Q: The target is a MarR family transcriptional regulator from Rhodopseudomonas: MRDNDRTMQTKSKAEARAPRGSTIDPDLARRFATTVASVTVFLDEIRQFRAKSLGISGPQFALLMAVMDLEQGDGVSIRHVAKAVHVDPSFITTQSKLLEKKGLVRRQVDSHDARVVKLSLSDKAYKQIAALATDERDLNSFIFEDISGEALEQLTSQLGDLQNRLEKATVKLASGL

The starting design is a 78-residue minibinder: SERERFYDFLREVFRRFLKNYFLEEDVDEIADGFVDAYRRRNGRYPDVDYDAILRGLAENRSEEYVRSYLRRYFGLEM

Modelled complex:
């Protein structure tokens, strides 16, 4: 990576590729944050709409998707699900109990640690999610009409890198550094 | 009790301002869960003016604003 920071020696100012972080326009940073917030609003609305077709809430739909993505044979712990969706484990505990009542999630105490609850999707949940597949494909075709798969993958990767930096920034702010 | 006041506040917020985010039939259990999580984390219940907060939220705030408010001032991640 080429060097562009003012803390480097004098020669870095003219010879470096476009620098990172040292030249970001504050207005651009604000527009980025505002744009992401807006994108999140509409992604949440779409999720809530799809969740209604299953008779569940948007957060419950997100829980189902996280369990589907993370479970392996014997399920996935509440702790892992909570980390994946960035919520308190107690929220996952409450939502998983509600989803168990609806026949969509199975909750099983881990045989090796009674404090650990493993979550898995029921056959009913898998069937209902599968029934949404056609509508999901159609909606995605509309949403991503002007974005190639390669561009979307790269954008997703860059946002993932920023997510990691943002998490570190929140820790830095909480610590007063 | 302090617990009942906090529980009633959360139920009111969820029913009035997050009705597209939570199902009505789930509100009581969700509020119970958050009350218990708050107590475990903080060792006490909030000492705030719930009615003032409800009035502020009634000024046509989006559901995202309401969730952000609960996260920021009550530490409730949802």
């Amino acid at each position: 990576m080429r060097d562009n920071d003012r803390t480097m020696q004098t020669k870095s100012k003219a010879e470096a590729r476009a620098p990172r972080g040292s030249t970001i326009d504050p207005d651009l940073a604000r527009r980025f944050a505002t744009t992401v917030a807006s994108v999140t609003v509409f992604l949440d609305e779409i999720r809530q709409f799809r969740a209604k077709s299953l008779g569940i809430s948007g957060p419950q739909f997100a829980l189902l998707m996280a369990v589907m993505d993370l479970e392996q044979g014997d399920g996935v712990s509440i702790r892992h699900v909570a980390k994946a969706v960035h919520v308190d484990p107690s929220f996952i505990t409450t939502q998983s109990k509600l989803l168990e009542k609806k026949g969509l999630v199975r909750r099983q105490v881990d045989s090796h640690d009674a404090r650990v609850v493993k979550l898995s999707l029921s056959d009913k949940a898998y069937k209902q999610i599968a029934a949404l597949a056609t509508d999901e494909r159609d909606l995605n075709s509309f949403i991503f009409e002007d974005i190639s798969g390669e561009a979307l993958e790269q954008l997703t990767s860059q946002l993932g890198d920023l997510q990691n930096r943002l998490e570190k920034a929140t820790v830095k702010l909480a610590s007063g550094l | 009790s302090e617990r009942e006041r906090f529980y009633d506040f959360l139920r009111e917020v969820f029913r009035r301002f997050l009705k597209n985010y939570f199902l009505e039939e789930d509100v009581d259990e969700i509020a119970d869960g958050f009350v218990d999580a708050y107590r475990r984390r903080n060792g006490r219940y909030p000492d705030v003016d719930y009615d003032a907060i409800l009035r502020g939220l009634a000024e046509n705030r989006s559901e995202e604003y309401v969730r952000s408010y609960l996260r920021r001032y009550f530490g409730l991640e949802m």

How does it sit on the target?

A: All structures and binding effects here are computed, not measured. In one binder loop, Tyr21 rests on target Pro59, Phe22 on target Phe91, and Leu23 on target Ile56 and Ser57. From the binder's second helix, Asp26, Glu29 and Ile30 gather around target Leu98, while Phe34 meets target Phe91. At the binder's tail, Glu77 lies against target Val87 and Asp88, and Met78 also reaches target Phe91.

Q: What does glutamine in place of the binder's Glu77 do?

A: The variant ranks higher and becomes the incumbent, the design that further mutations build on. Gln77 hydrogen-bonds to the backbone of target His86, and its own backbone bonds to target Asp88, although binder Arg41 loses its salt bridge to that aspartate. Removing a negative charge beside an acidic residue plausibly lets the tail settle.

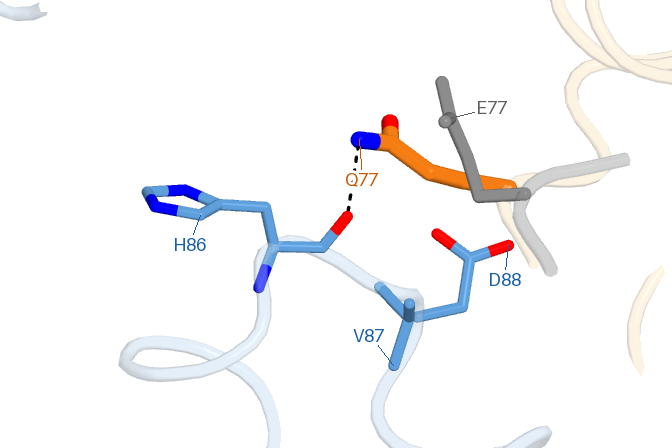
Glutamine in place of Glu77 near target His86, Val87 and Asp88, with the old side chain gray, the new one orange and target residues blue. Dashes in these pictures mark polar contacts in a single prediction; some don't hold up in repeat predictions, and the text doesn't count them.

Q: And tryptophan in place of Met78?

A: Predicted affinity is lower. Tryptophan still contacts target Phe91, and binder Arg41 regains its salt bridge, but binder Gln77 loses a backbone hydrogen bond to target Asp88. The bulky ring may displace the tail.

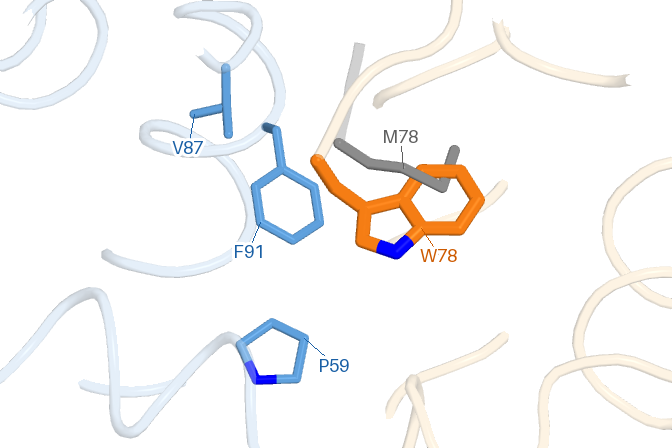
Tryptophan in place of Met78, with target Pro59, Val87 and Phe91.

Q: What about proline in place of Gln77?

A: It ranks far lower. The binder cannot be placed reliably, so its new contacts are unknown. Proline lacks a backbone amide hydrogen and restricts the chain, which probably conflicts with the backbone bonding to target Asp88.

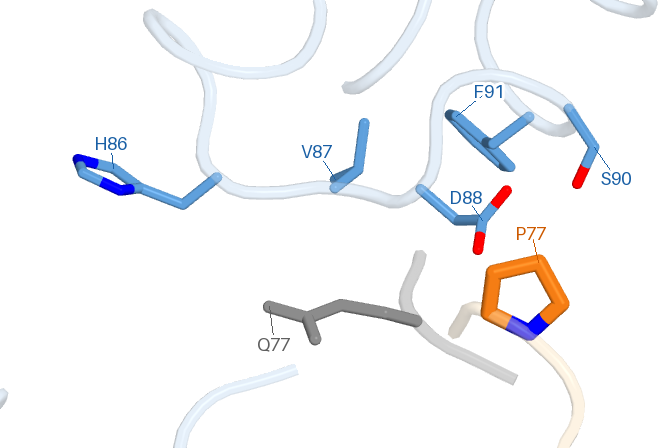
Proline in place of Gln77, with target His86, Val87, Asp88, Ser90 and Phe91.

Q: How does histidine in place of Phe34 fare in the second helix?

A: It is predicted to impair binding severely. Histidine still touches target Phe91, but binder Gln77 loses its backbone bonds to target Asp88. A smaller, more polar ring may support this hydrophobic patch poorly, unsettling the tail too.

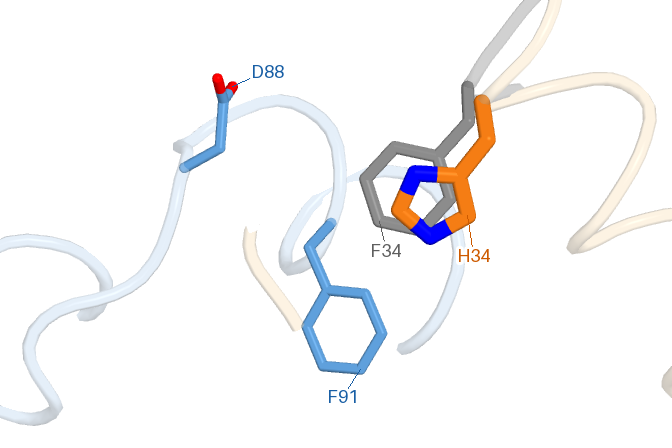
Histidine in place of Phe34, with target Asp88 and Phe91.

Q: Suppose there is glutamine in place of Phe22 and tryptophan in place of Phe34?

A: That variant ranks far lower, and its position on the target is uncertain. Both phenylalanines contact target Phe91 in the incumbent, so added polarity at one site or bulk at the other could be responsible.

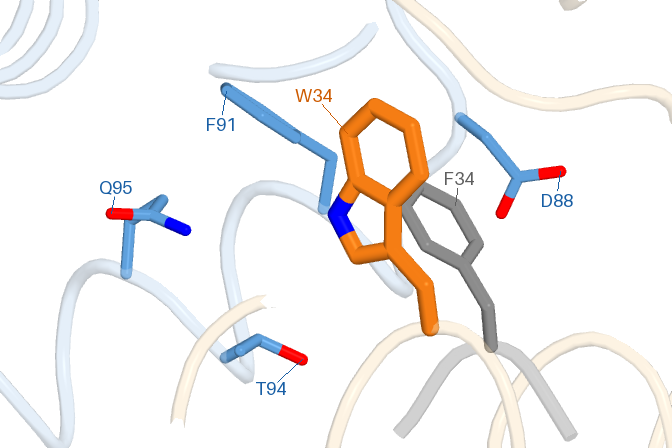
Tryptophan in place of Phe34, with target Asp88, Phe91, Thr94 and Gln95.

Q: What comes of arginine in place of Gly75 with isoleucine in place of Met78?

A: The pair is predicted to be neutral and is not kept. Arginine, like glycine, only grazes target Asp88, while isoleucine takes over the contact with target Phe91. The tail seems to accept another medium-sized hydrophobic residue.

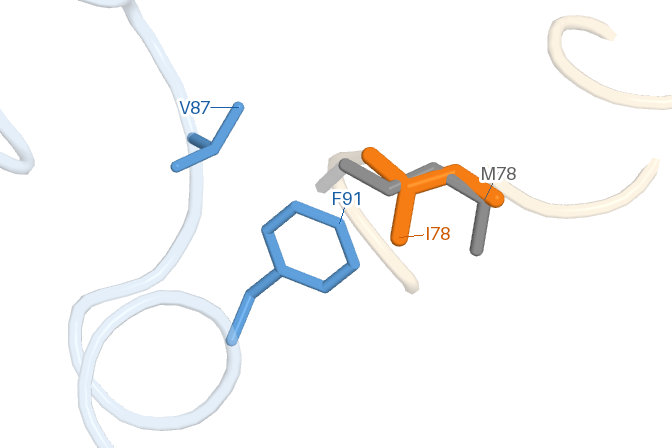
Isoleucine in place of Met78, with target Val87 and Phe91.

Q: And leucine in place of Phe22 with aspartate in place of Leu23?

A: Predicted affinity is far lower, and no dependable arrangement of the complex emerges. The loop gives up an aromatic ring at target Phe91 and puts a charge where leucine covers target Ile56. Either could be costly.

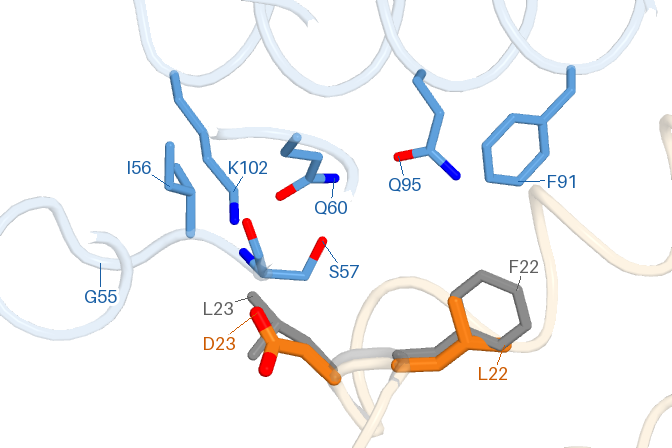
Leucine in place of Phe22 and aspartate in place of Leu23, laid onto the earlier design's pose, with target Gly55, Ile56, Ser57, Gln60, Phe91, Gln95 and Lys102.

Q: What happens with threonine in place of Ile30?

A: This mutation is predicted to improve binding and joins Gln77 in the incumbent. The helix position trades packing against target Leu98 for a hydrogen bond to target Gln95. A small hydroxyl-bearing side chain apparently suits that amide neighbour.

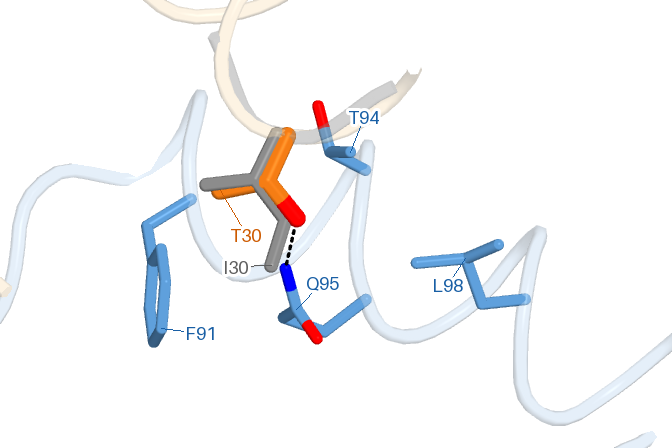
Threonine in place of Ile30, with target Phe91, Thr94, Gln95 and Leu98.

Q: With binder Thr30 present, what does proline in place of Gln77 do?

A: It is predicted to be strongly deleterious. Proline rests against target Asp88 but has none of glutamine's hydrogen bonds to target His86 and Asp88, and binder Met78 leaves target Phe91. This supports the inference that backbone bonding anchors the tail.

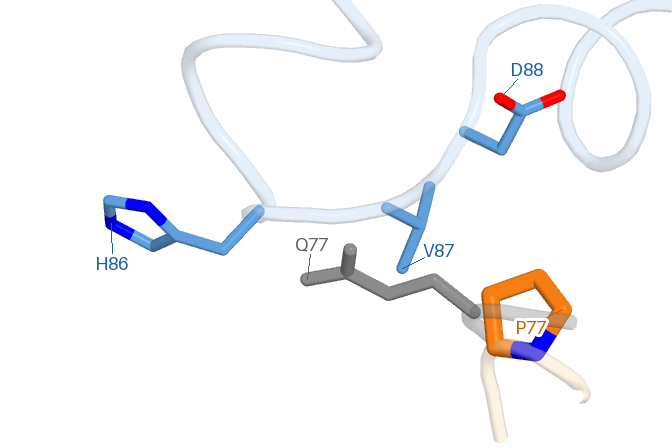
Proline in place of Gln77, with target His86, Val87 and Asp88.

Q: How about aspartate in place of Ala37?

A: It ranks about level, so the incumbent stands. Alanine in this helix position hardly reaches target Ser90, whereas aspartate packs against it and forms a hydrogen bond. Its charge also approaches target Asp88, and that repulsion may cancel the gain.

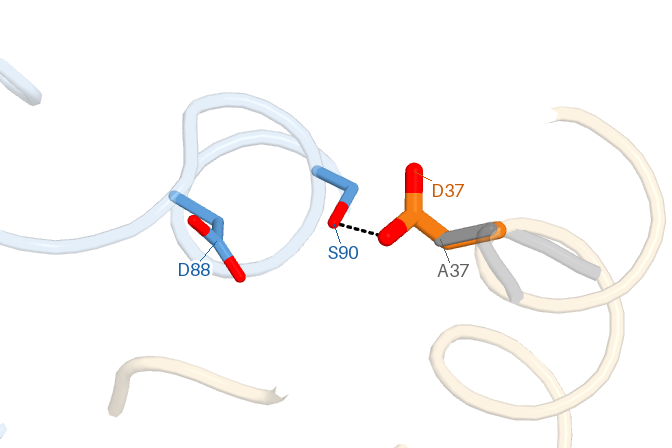
Aspartate in place of Ala37, with target Asp88 and Ser90.

Q: And aspartate in place of Ala37 together with phenylalanine in place of Leu76?

A: Predicted affinity is higher, and both mutations enter the incumbent. Binder Asp37 makes the same contacts as it does alone, and the tail's Phe76, like leucine, merely brushes target Asp88. The comparison points to phenylalanine, by itself or in combination with aspartate, but the contacts do not explain why.

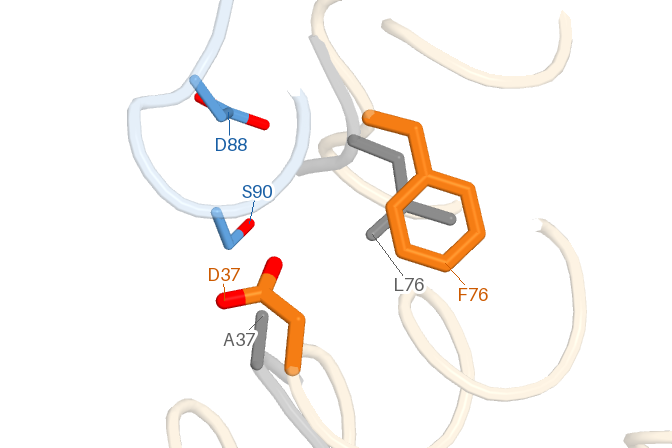
Aspartate in place of Ala37 and phenylalanine in place of Leu76, with target Asp88 and Ser90.

Q: What does alanine in place of Glu64 do in the fourth helix?

A: It is predicted to be neutral and is left behind. Glutamate has only a glancing contact with target Val41, and alanine has no consistent partner, so the position seems peripheral.

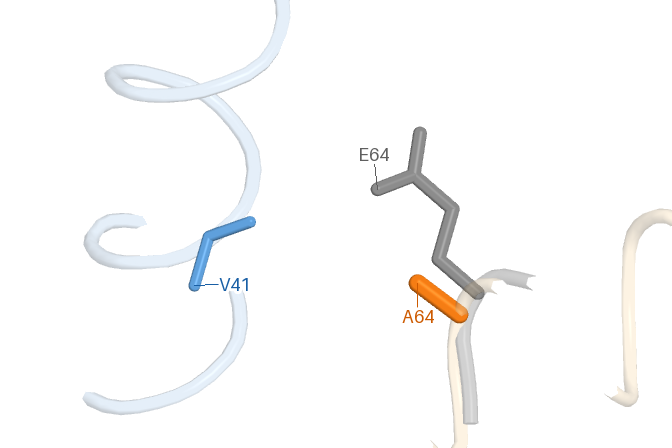
Alanine in place of Glu64, with target Val41.

Q: What about isoleucine in place of Phe34?

A: The variant ranks lower. Phenylalanine reaches target Phe91, whereas isoleucine keeps no lasting contact with the target. Taken with histidine, this suggests that the position needs both reach and a nonpolar surface.

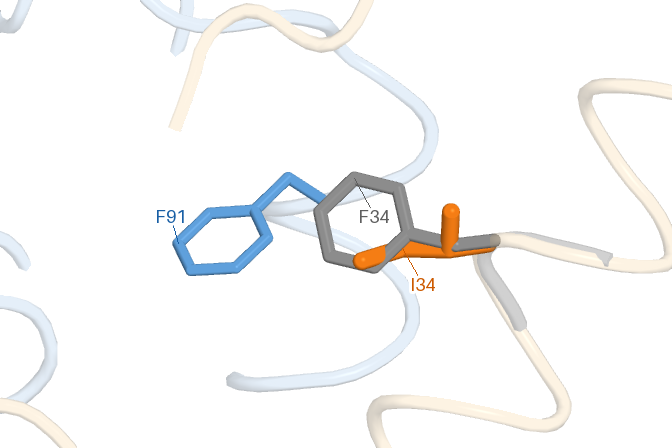
Isoleucine in place of Phe34, with target Phe91.

Q: And serine in place of Leu23?

A: It is predicted to impair binding greatly. Leucine lies against target Ile56 and Ser57, which serine scarcely reaches. The short polar side chain probably leaves that surface uncovered.

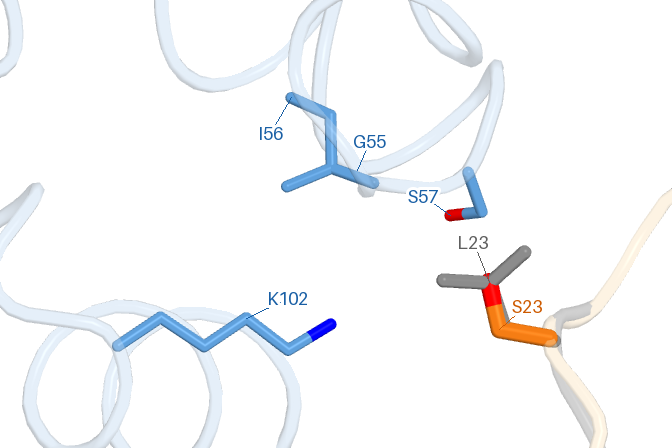
Serine in place of Leu23, with target Gly55, Ile56, Ser57 and Lys102.

Q: How does tryptophan in place of Phe22 compare?

A: It ranks far lower. Tryptophan keeps the contact with target Phe91 and adds target Pro59, and binder Arg40 gains a salt bridge to target Asp88. However, binder Asp37 loses target Ser90, and binder Gln77 loses target Val87. The larger ring may shift the binder at the expense of its fit elsewhere.

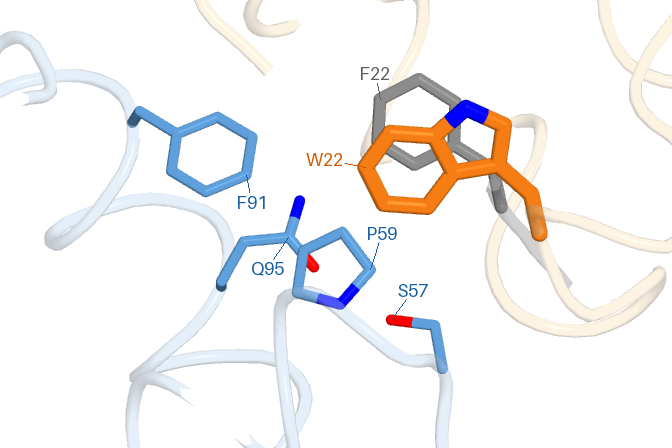
Tryptophan in place of Phe22, with target Ser57, Pro59, Phe91 and Gln95.

Q: What does aspartate in place of Leu23 do by itself?

A: Predicted affinity is far lower. Aspartate still touches target Ser57, bonds to its backbone and forms a salt bridge with target Lys102, but loses target Ile56. As with serine, the missing hydrophobic contact is the likely cost, and the new polar bonds do not appear to repay it.

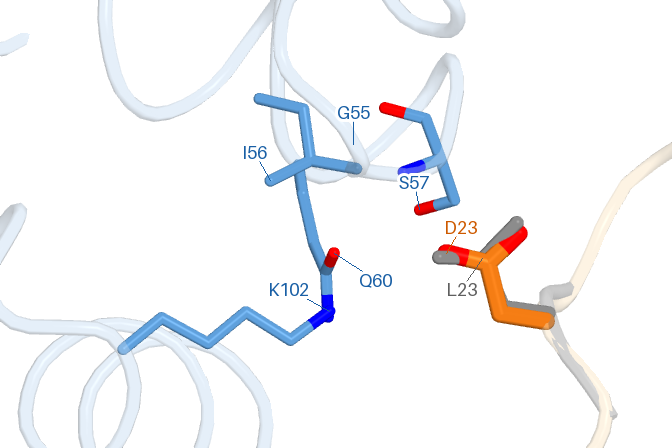
Aspartate in place of Leu23, with target Gly55, Ile56, Ser57, Gln60 and Lys102.

Q: And asparagine in place of Gln77?

A: Predicted affinity is essentially unchanged, so glutamine stays. In this incumbent, glutamine no longer bonds to target His86. Both amides lie against target Val87 and Asp88 and keep the backbone bonds to the latter, and asparagine's extra hydrogen bond to that aspartate brings no evident benefit.

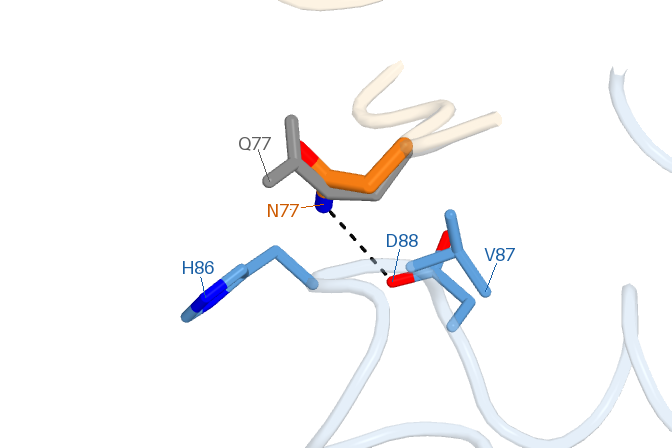
Asparagine in place of Gln77, with target His86, Val87 and Asp88.

Q: Which design ranks highest overall?

A: The binder carrying Thr30, Asp37, Phe76 and Gln77, which ranks far higher than the start: SERERFYDFLREVFRRFLKNYFLEEDVDETADGFVDDYRRRNGRYPDVDYDAILRGLAENRSEEYVRSYLRRYFGFQM

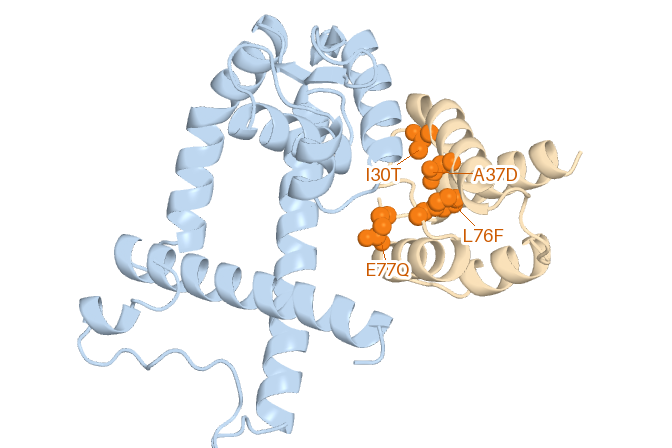
The final complex, with the target pale blue, the binder pale orange and side chains that differ from the start as orange spheres.

Q: What does this target want from a binder?

A: The predictions favor closely fitted hydrophobic contacts: binder Phe22 and Phe34 at target Phe91, a medium-sized nonpolar residue at position 78 joining them, and binder Leu23 over target Ile56.

Around these, they favor threonine at binder position 30, facing target Gln95, and an uncharged amide at 77 whose backbone can bond to target Asp88. Binder Asp37 and Phe76 are favored together, though aspartate alone is neutral. Binder Glu25, Asp26 and Glu29 form modelled salt bridges with target Lys101 or Lys102, but no variant tests their worth.

The predictions argue against proline at binder position 77, tryptophan at 22 or 78, small polar or acidic residues at 23, and histidine or isoleucine at 34. They favor preserving the hydrophobic fit and the tail's backbone bonds over gaining a salt bridge at their expense.